User: What surface does this minibinder cover on DivK, the polar-differentiation response regulator from Thermoflexus?

Target: MRLLIVEENDDMRLLYRIGLQKLDVELLEAATMAEALERIREGRPDAVLIGDALPDGDPFELCRRIKSDPETRDIVVAIAVYYMDGAVRRLSREVEADACWLAPVPPREIPRRMEELRQRRQAPSPGENNGSHEPPPES

Starting binder: RRRRRRRRRRRRRRRRRRLLRKLRALILGLLEIWEEVWERMQEEARAGNRRPGKGPQRYLRMLMSQAAKAIKEVERQMERER

Predicted starting complex, target first:
Amino acid sequence: MRLLIVEENDDMRLLYRIGLQKLDVELLEAATMAEALERIREGRPDAVLIGDALPDGDPFELCRRIKSDPETRDIVVAIAVYYMDGAVRRLSREVEADACWLAPVPPREIPRRMEELRQRRQAPSPGENNGSHEPPPES
Amino acid sequence: RRRRRRRRRRRRRRRRRRLLRKLRALILGLLEIWEEVWERMQEEARAGNRRPGKGPQRYLRMLMSQAAKAIKEVERQMERER
């Protein structure tokens, strides 16, 4: 799994490196929204965790940008939040975040939960009908 | 004289490497506690709109941040001695 963590605090980024180093995870890091967008273009992550504060933007706006672009909308996106209330839940749905988790998120939980989210999205509904074809009328 | 300075430098580097190993082990040992506390807070938040307890989350963040800062300071000291 290629995982991008967007986190402004370099102490927390060090903790993520330490906590993830023995897992089968390719870690990409960004400290800002601008860096995150560069990492997404260049690194093509499978999943992104967006931290609860960015110096150059709104975490929910970053998610919205990822989800509104057809080339990146398939990326699994989770947003770390300081509080979990009704307004945060509504905003998460509006920007199409795949999950919201309370910050700080423990390092080993990130890839575990990201893989669960990815598997849910890859389980299509094979019984869905997109329509029916009418047979030609006989008259 | 040169030998003495070399020995002091080597002793300081070994001491700092031991400290780094201890700090990393502390972080790794705290990960399980962090995961248990966090999972409970996630379950409480999902079950209702109640804010989970800020105290444990805040203390974990502070402890982890302090350990990371200590690692960075020791690494900085080792770089200056090269």
């Amino acid at each position: 799994m290629r995982l991008l963590i967007v986190e402004e605090n370099d102490d927390m980024r060090l903790l993520y490196r330490i906590g993830l180093q023995k897992l089968d995870v390719e870690l990409l890091e960004a400290a800002t929204m601008a860096e995150a967008l560069e990492r997404i273009r260049e690194g093509r992550p499978d999943a992104v965790l967006i931290g609860d504060a960015l110096p150059d933007g709104d975490p929910f706006e970053l998610c919205r940008r990822i989800k509104s672009d057809p080339e990146t909308r398939d990326i699994v996106v989770a947003i770390a939040v300081y509080y979990m209330d009704g307004a945060v839940r509504r905003l998460s749905r509006e920007v199409e975040a795949d999950a919201c988790w309370l910050a700080p998120v423990p390092p080993r939980e990130i890839p575990r939960r990201m893989e669960e989210l990815r598997q849910r999205r890859q389980a299509p509904s094979p019984g869905e009908n997109n329509g029916s074809h009418e047979p030609p009328p006989e008259s | 004289r040169r030998r003495r300075r070399r020995r002091r430098r080597r002793r300081r580097r070994r001491r700092r490497r031991r400290l780094l190993r201890k700090l990393r082990a502390l972080i790794l040992g705290l990960l399980e506690i962090w995961e248990e506390v966090w999972e409970r807070m996630q379950e409480e938040a999902r079950a209702g709109n109640r804010r989970p307890g800020k105290g444990p989350q805040r203390y974990l963040r502070m402890l982890m941040s302090q350990a990371a800062k200590a690692i960075k300071e020791v690494e900085r000291q080792m770089e200056r001695e090269r």

Model: Its two helices cover a largely nonpolar patch formed by the target's helical Met12, Leu15 and Ile18 and its Pro104–Pro107 loop, with charged residues around the rim. All structures and binding changes here are computed by a model, not measured.

User: In the binder's first helix, Glu35 forms a salt bridge with target Arg108, and Gln42 hydrogen-bonds to the backbone of target Leu102. Does E35I+Q42A gain or lose affinity?

Model: It loses much of its predicted affinity, and no reliable pose emerges. Neither new side chain can make those polar links, which may be why.

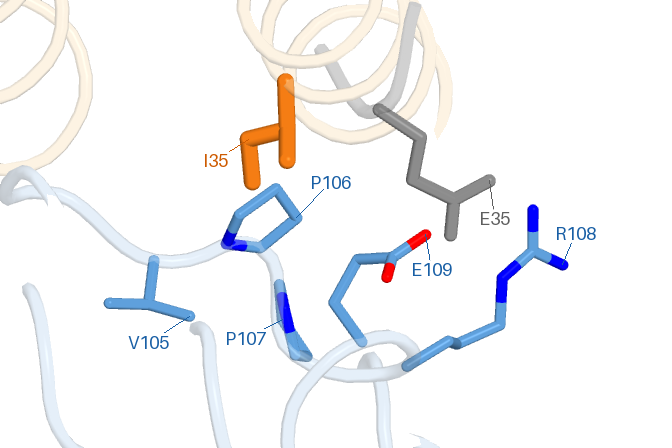
E35I near target Pro106 and Arg108, with the old side chain gray, the new one orange and target residues blue. These views use one predicted model apiece and draw its polar contacts as dashes; the text follows the consensus of the predictions, so the two can differ.

User: Binder Ile27 touches target Leu15 and Ile18, while Gln42 lies against target Trp101 and Leu102. Is DivK bound less tightly after I27T+Q42R?

Model: No, more tightly in the prediction, so this design becomes the reference, the one to build on and compare against. Thr27 still touches target Ile18, and Arg42 hydrogen-bonds to the backbone of target Ser139. Its reach may outweigh the like charge of nearby target Arg113, though either substitution could be responsible.

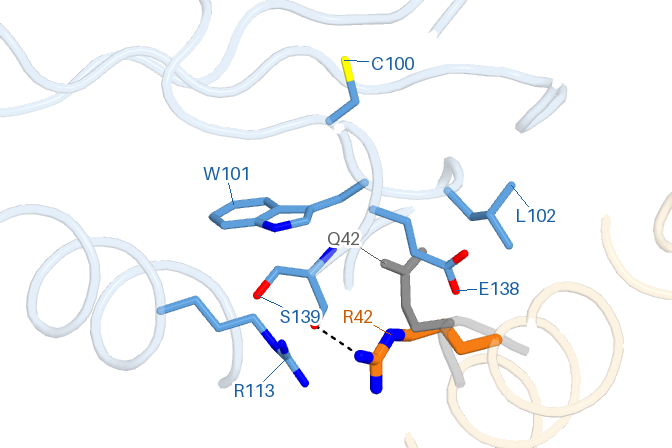
Q42R with target Leu102, Arg113, Glu138 and Ser139.

User: On the second helix, Leu60 meets target Pro104, and Ala68 meets target Asp11 and Leu15. Does L60F+A68S weaken or strengthen the grip?

Model: It greatly weakens the modelled grip. Both positions keep their partners, and Ser68 adds a hydrogen bond to target Asp11. However, binder Met64 loses target Pro104 and binder Leu31 loses target Arg108, so disturbed packing may be the cause.

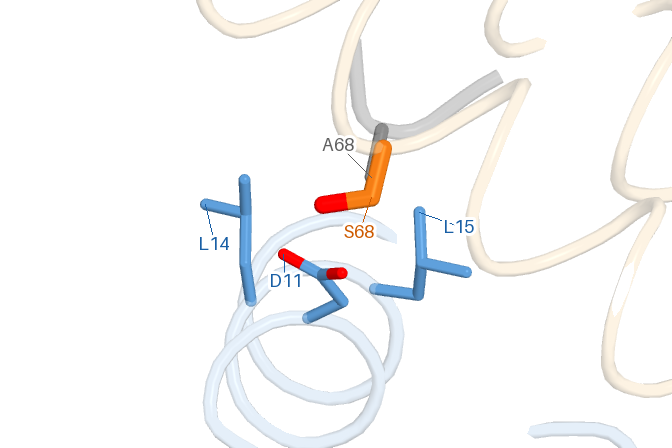
A68S beside target Asp11, Leu14 and Leu15.

User: Binder Leu31 nestles against target Gly19, Pro107 and Arg108, while Arg51, in the binder's loop, grazes target Tyr83. Summarise the consequence of L31D+R51K.

Model: Sharply reduced predicted binding, with no dependable placement. Putting a charge where leucine was packed is probably costlier than the conservative loop substitution.

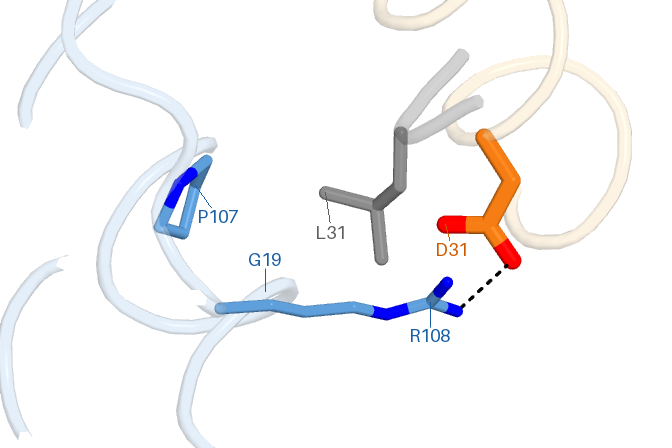
L31D among target Gly19, Pro107 and Arg108.

User: Glu35 rests on target Pro106 and pairs with target Arg108; binder Lys72 pairs with target Asp11. Should E35P+K72E be avoided?

Model: Yes, expected binding drops steeply, and the pose is uncertain. Proline may distort the first helix, while Glu72 would face a like charge.

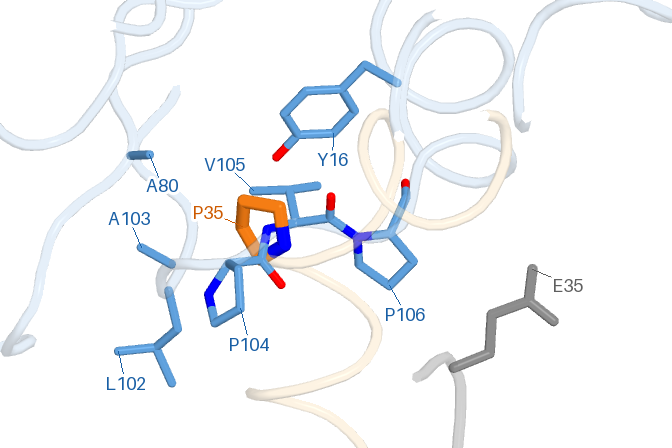
E35P with target Pro104, Val105 and Pro106.

User: Binder Trp34 spans target Met12, Leu15, Tyr16 and the proline-rich loop. Does L31H+W34S, which also replaces the leucine against target Pro107, gain or lose affinity?

Model: It is predicted to lose heavily, without a clear docking position. Two neighbouring hydrophobic residues turn polar, likely emptying the centre of the interface.

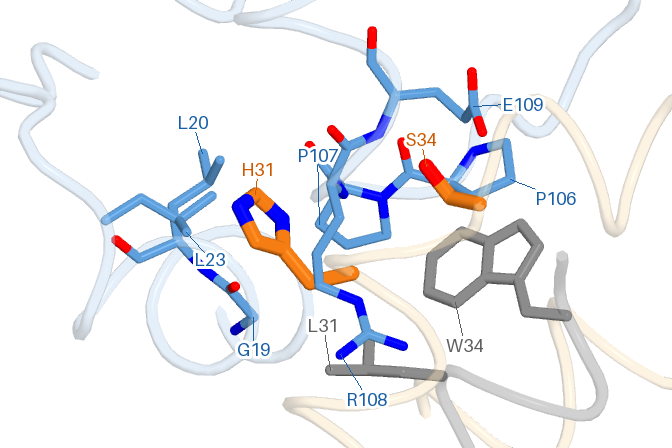
L31H+W34S near target Gly19, Pro106 and Pro107.

User: Trp34 also hydrogen-bonds to the backbone of target Pro104, whereas binder Lys54 only brushes target Tyr83. Is binding looser after W34S+K54E?

Model: Yes, far looser in the model, which cannot settle on a complex. Serine is presumably too small to bridge the target's helix and loop as tryptophan does.

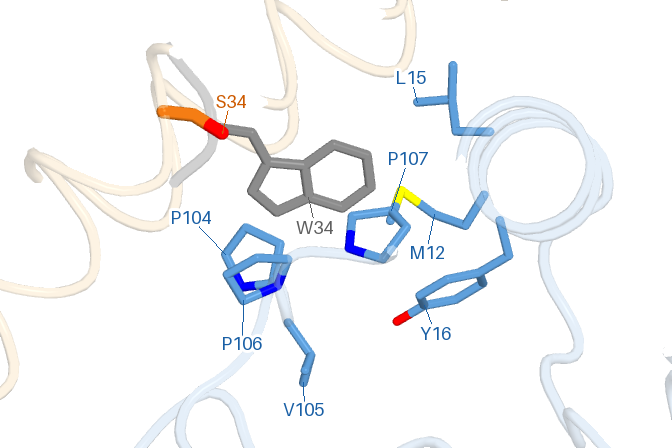
W34S amid target Met12, Leu15 and Pro104.

User: Does L31F+K72L weaken or strengthen the hold? Leu31 sits against target Gly19, and Lys72 touches target Leu14 as well as Asp11.

Model: It weakens the predicted hold severely, leaving no trustworthy contacts. Both replacements are hydrophobic, but phenylalanine may not fit leucine's space, and Leu72 cannot form a salt bridge.

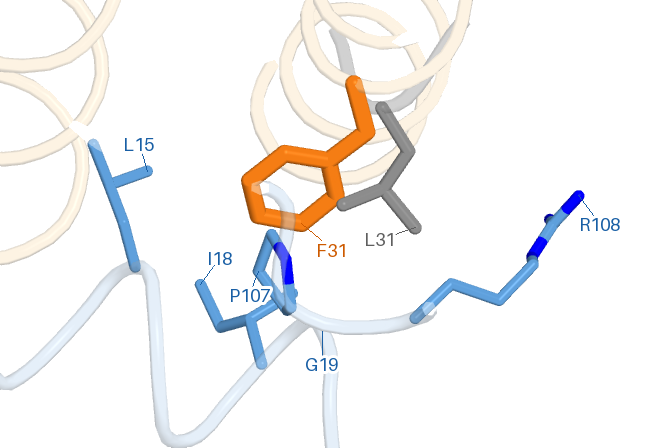
L31F beside target Ile18, Gly19 and Pro107.

User: Binder Met64 shares target Met12, Leu15 and Pro104 with Trp34. What follows from W34L+M64I?

Model: Greatly reduced computed binding, and an unresolved pose. Shape seems to matter: leucine lacks tryptophan's broad ring and hydrogen-bond donor, and branched isoleucine is less adaptable than methionine.

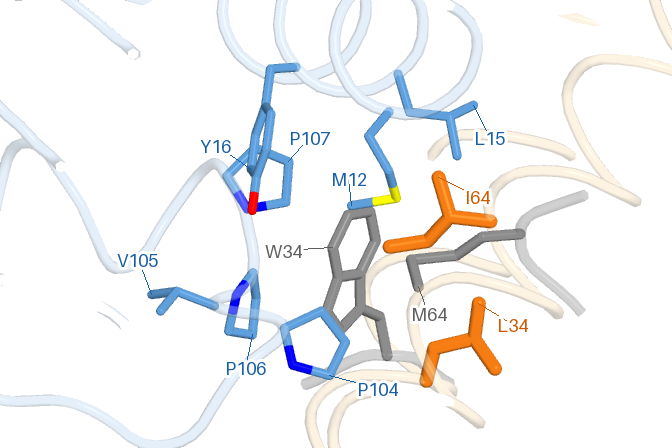
W34L+M64I with target Met12, Leu15 and Pro104.

User: Binder Gln57 hydrogen-bonds to the backbones of target Tyr82 and Ala103, beside the stretch that Trp34 covers. Should W34S+Q57H be avoided?

Model: Yes, predicted binding falls a long way, with no convincing arrangement. Histidine may miss those bonds, but losing the tryptophan ring could be enough.

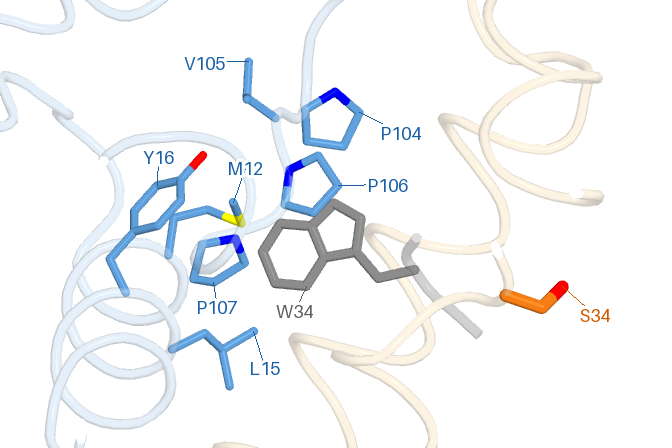
W34S facing target Tyr16, Pro104 and Val105.

User: Leu31 and Trp34 both touch target Pro107. Does affinity rise or fall with L31D+W34F?

Model: Modelled affinity falls sharply, and the binder's position is unclear. Phenylalanine stays aromatic but cannot donate the hydrogen bond. Since Asp31 may be damaging by itself, Phe34 cannot be judged separately.

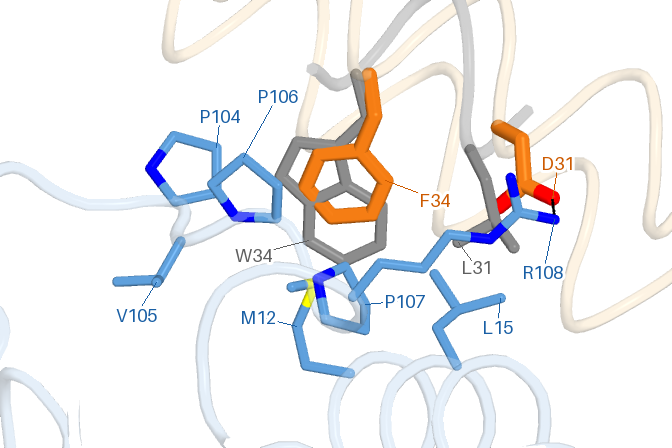
L31D+W34F near target Pro104, Pro107 and Arg108.

User: Binder Arg24 lies close to target Lys22, a like charge, and Ala68 rests on target Asp11 and Leu15. Is DivK held less tightly after R24D+A68V?

Model: No, more tightly by prediction, and this design becomes the reference. Asp24 forms a salt bridge with target Lys22, while Val68 keeps alanine's partners. Turning repulsion into attraction is a plausible reason, although valine's extra bulk may contribute.

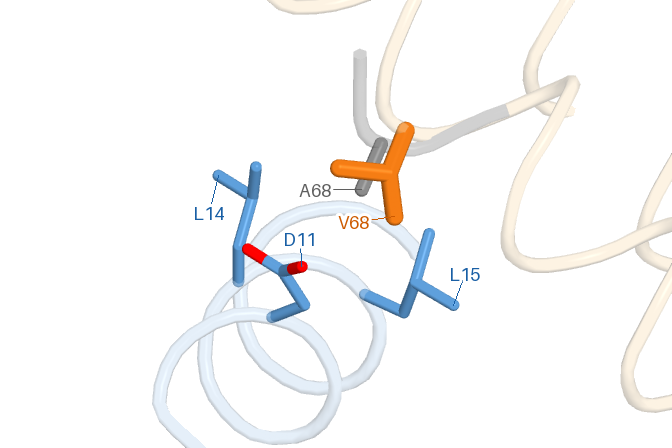
A68V beside target Asp11, Leu14 and Leu15.

User: Binder Leu20 has no lasting target contact, while Leu31 still meets target Gly19, Pro107 and Arg108. Does L20Q+L31Q weaken or strengthen the grip?

Model: It weakens the expected grip drastically, and no firm pose appears. Glutamine is uncharged, so even polarity may be unwelcome at position 31, though Leu20 could matter to the binder's fold.

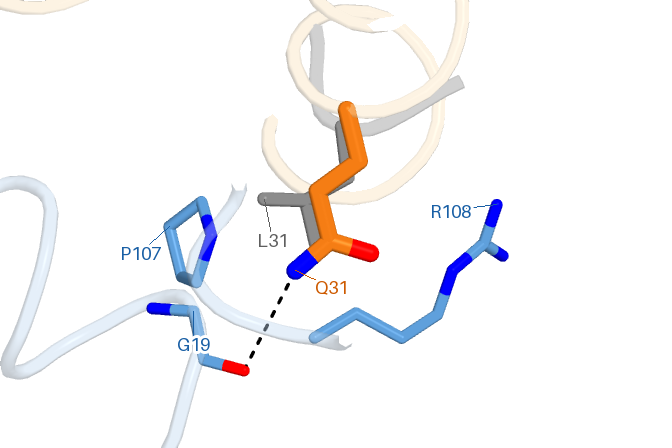
L31Q among target Gly19, Pro107 and Arg108.

User: Binder Trp38 covers target Val105, Pro106, Glu109 and Arg113 and hydrogen-bonds to the backbone of target Leu102. Gly53, in the binder's loop, has no regular partner. Summarise the effect of W38N+G53F.

Model: Much reduced predicted binding, with no reliable geometry. Asparagine can donate a hydrogen bond but probably lacks the reach and surface to replace the ring.

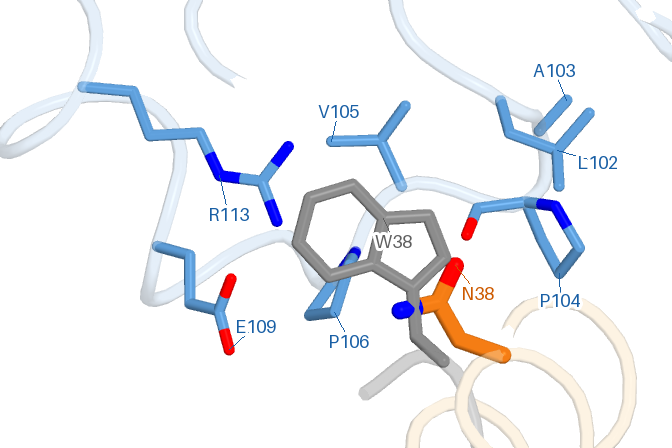
W38N with target Leu102, Val105 and Pro106.

User: Should L20Q+W38N be avoided? It changes the leucine outside the interface and the tryptophan over target Val105 and Pro106.

Model: Yes, computed binding plunges, and the complex is again ill-defined. Two losses sharing W38N point to Trp38 as an anchor, although neither isolates it.

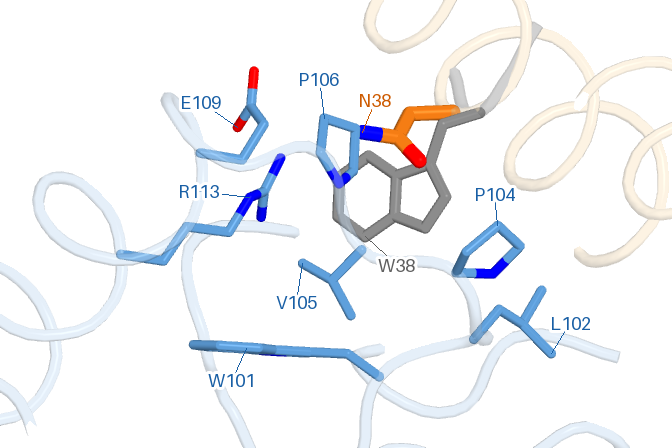
W38N near target Trp101, Glu109 and Arg113.

User: Binder Ala45 skims target Leu102, and Trp34 still bridges the target's helix and loop. Does W34S+A45L gain or lose affinity?

Model: It loses a great deal in the prediction, and no credible pose remains. A larger side chain at the edge apparently cannot make up for the central ring.

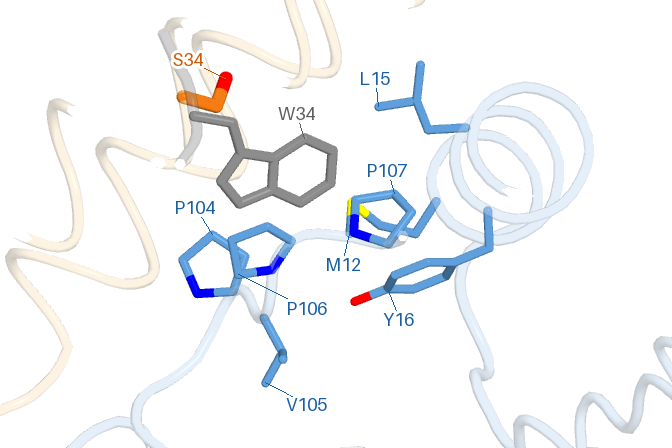
W34S amid target Met12, Leu15 and Pro107.

User: Leu31 touches target Gly19, Pro107 and Arg108, and Met64 touches target Met12, Leu15 and Pro104. Is binding less tight after L31Q+M64A?

Model: Yes, far less tight as modelled, and the binder shifts. Gln31 hydrogen-bonds to the backbone of target Gly19 but leaves target Pro107. Ala64 loses target Pro104, and Trp34 loses its hydrogen bond to that residue. The new polar link seems poor compensation for a loosened hold on the loop.

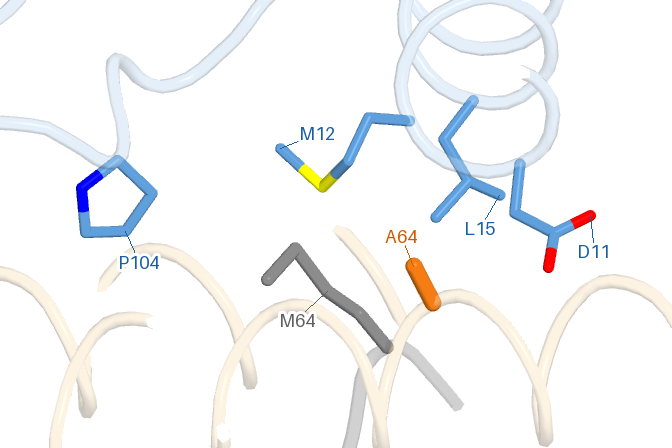
M64A with target Met12, Leu15 and Pro104.

User: Binder Leu28 only just reaches target Arg108, and Gly53 makes no consistent contact. Does L28D+G53F weaken or strengthen the grip?

Model: Neither; the predicted grip is essentially unchanged, and the reference stays. Asp28 lightly brushes target Lys22 and Arg108, and Phe53 rests on target Leu102. These positions seem tolerant, which further implicates W38N in its earlier pairing with G53F.

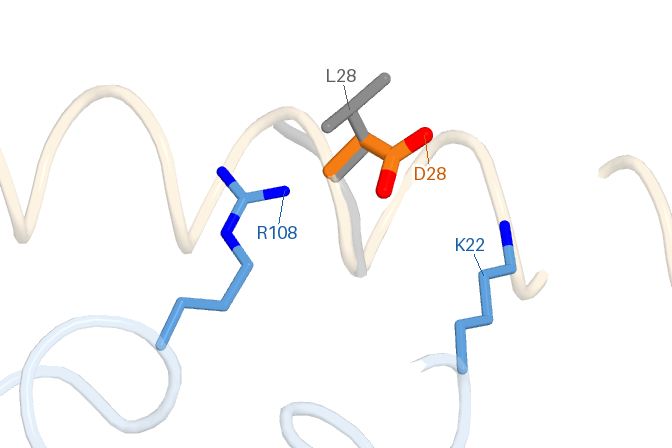
L28D near target Lys22 and Arg108.

User: What is the consequence of L28D+L63A? Leu28 has that marginal contact with target Arg108, and binder Leu63 has no stable one.

Model: About the same predicted binding, so neither substitution is kept. Asp28 now forms a salt bridge with target Lys22, Ala63 stays clear of the target, and Gln57 loses both backbone hydrogen bonds. These changes may cancel, or each may matter little.

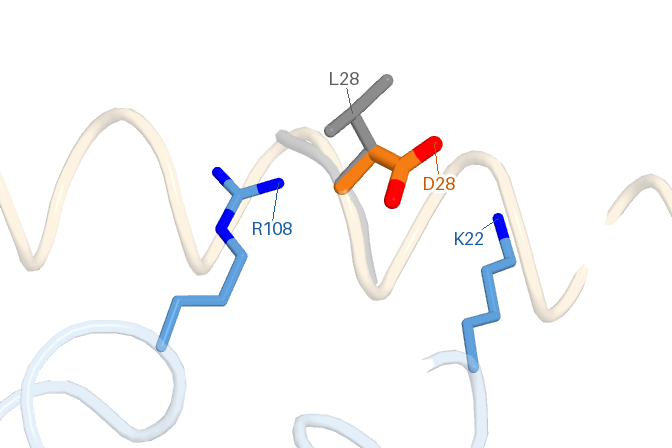
L28D with target Lys22 and Arg108.

User: Which design comes out best overall?

Model: The one carrying R24D+I27T+Q42R+A68V, which is predicted to bind far better than the start. In its confidently modelled interface, Arg42 also forms a salt bridge with target Glu138.

Final binder: RRRRRRRRRRRRRRRRRRLLRKLDALTLGLLEIWEEVWERMREEARAGNRRPGKGPQRYLRMLMSQAVKAIKEVERQMERER

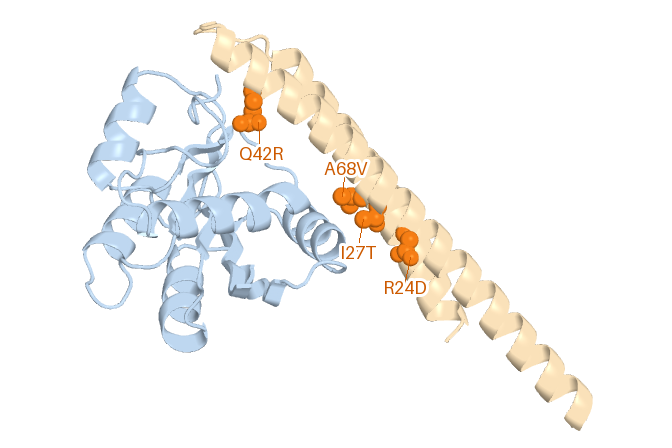
The final complex, with the target pale blue, the binder pale orange and side chains that differ from the start as orange spheres.

User: What does this target want from a binder?

Model: The predictions favor a closely fitted hydrophobic centre. Tryptophans at binder positions 34 and 38 cover the target's proline-rich loop and hydrogen-bond to the target backbone, supported by Leu31, Leu60 and flexible Met64, with a compact nonpolar residue such as valine at 68. Around the rim they favor complementary charges: binder Asp24, Glu35, Arg42 and Lys72 opposite target Lys22, Arg108, Glu138 and Asp11, respectively.

They argue against shrinking either tryptophan, placing polar, charged or aromatic residues at 31, and giving up the salt bridges at 35 and 72, whereas positions 28, 53 and 63 look more forgiving. Because the substitutions all come in pairs, each preference at a single position remains an inference.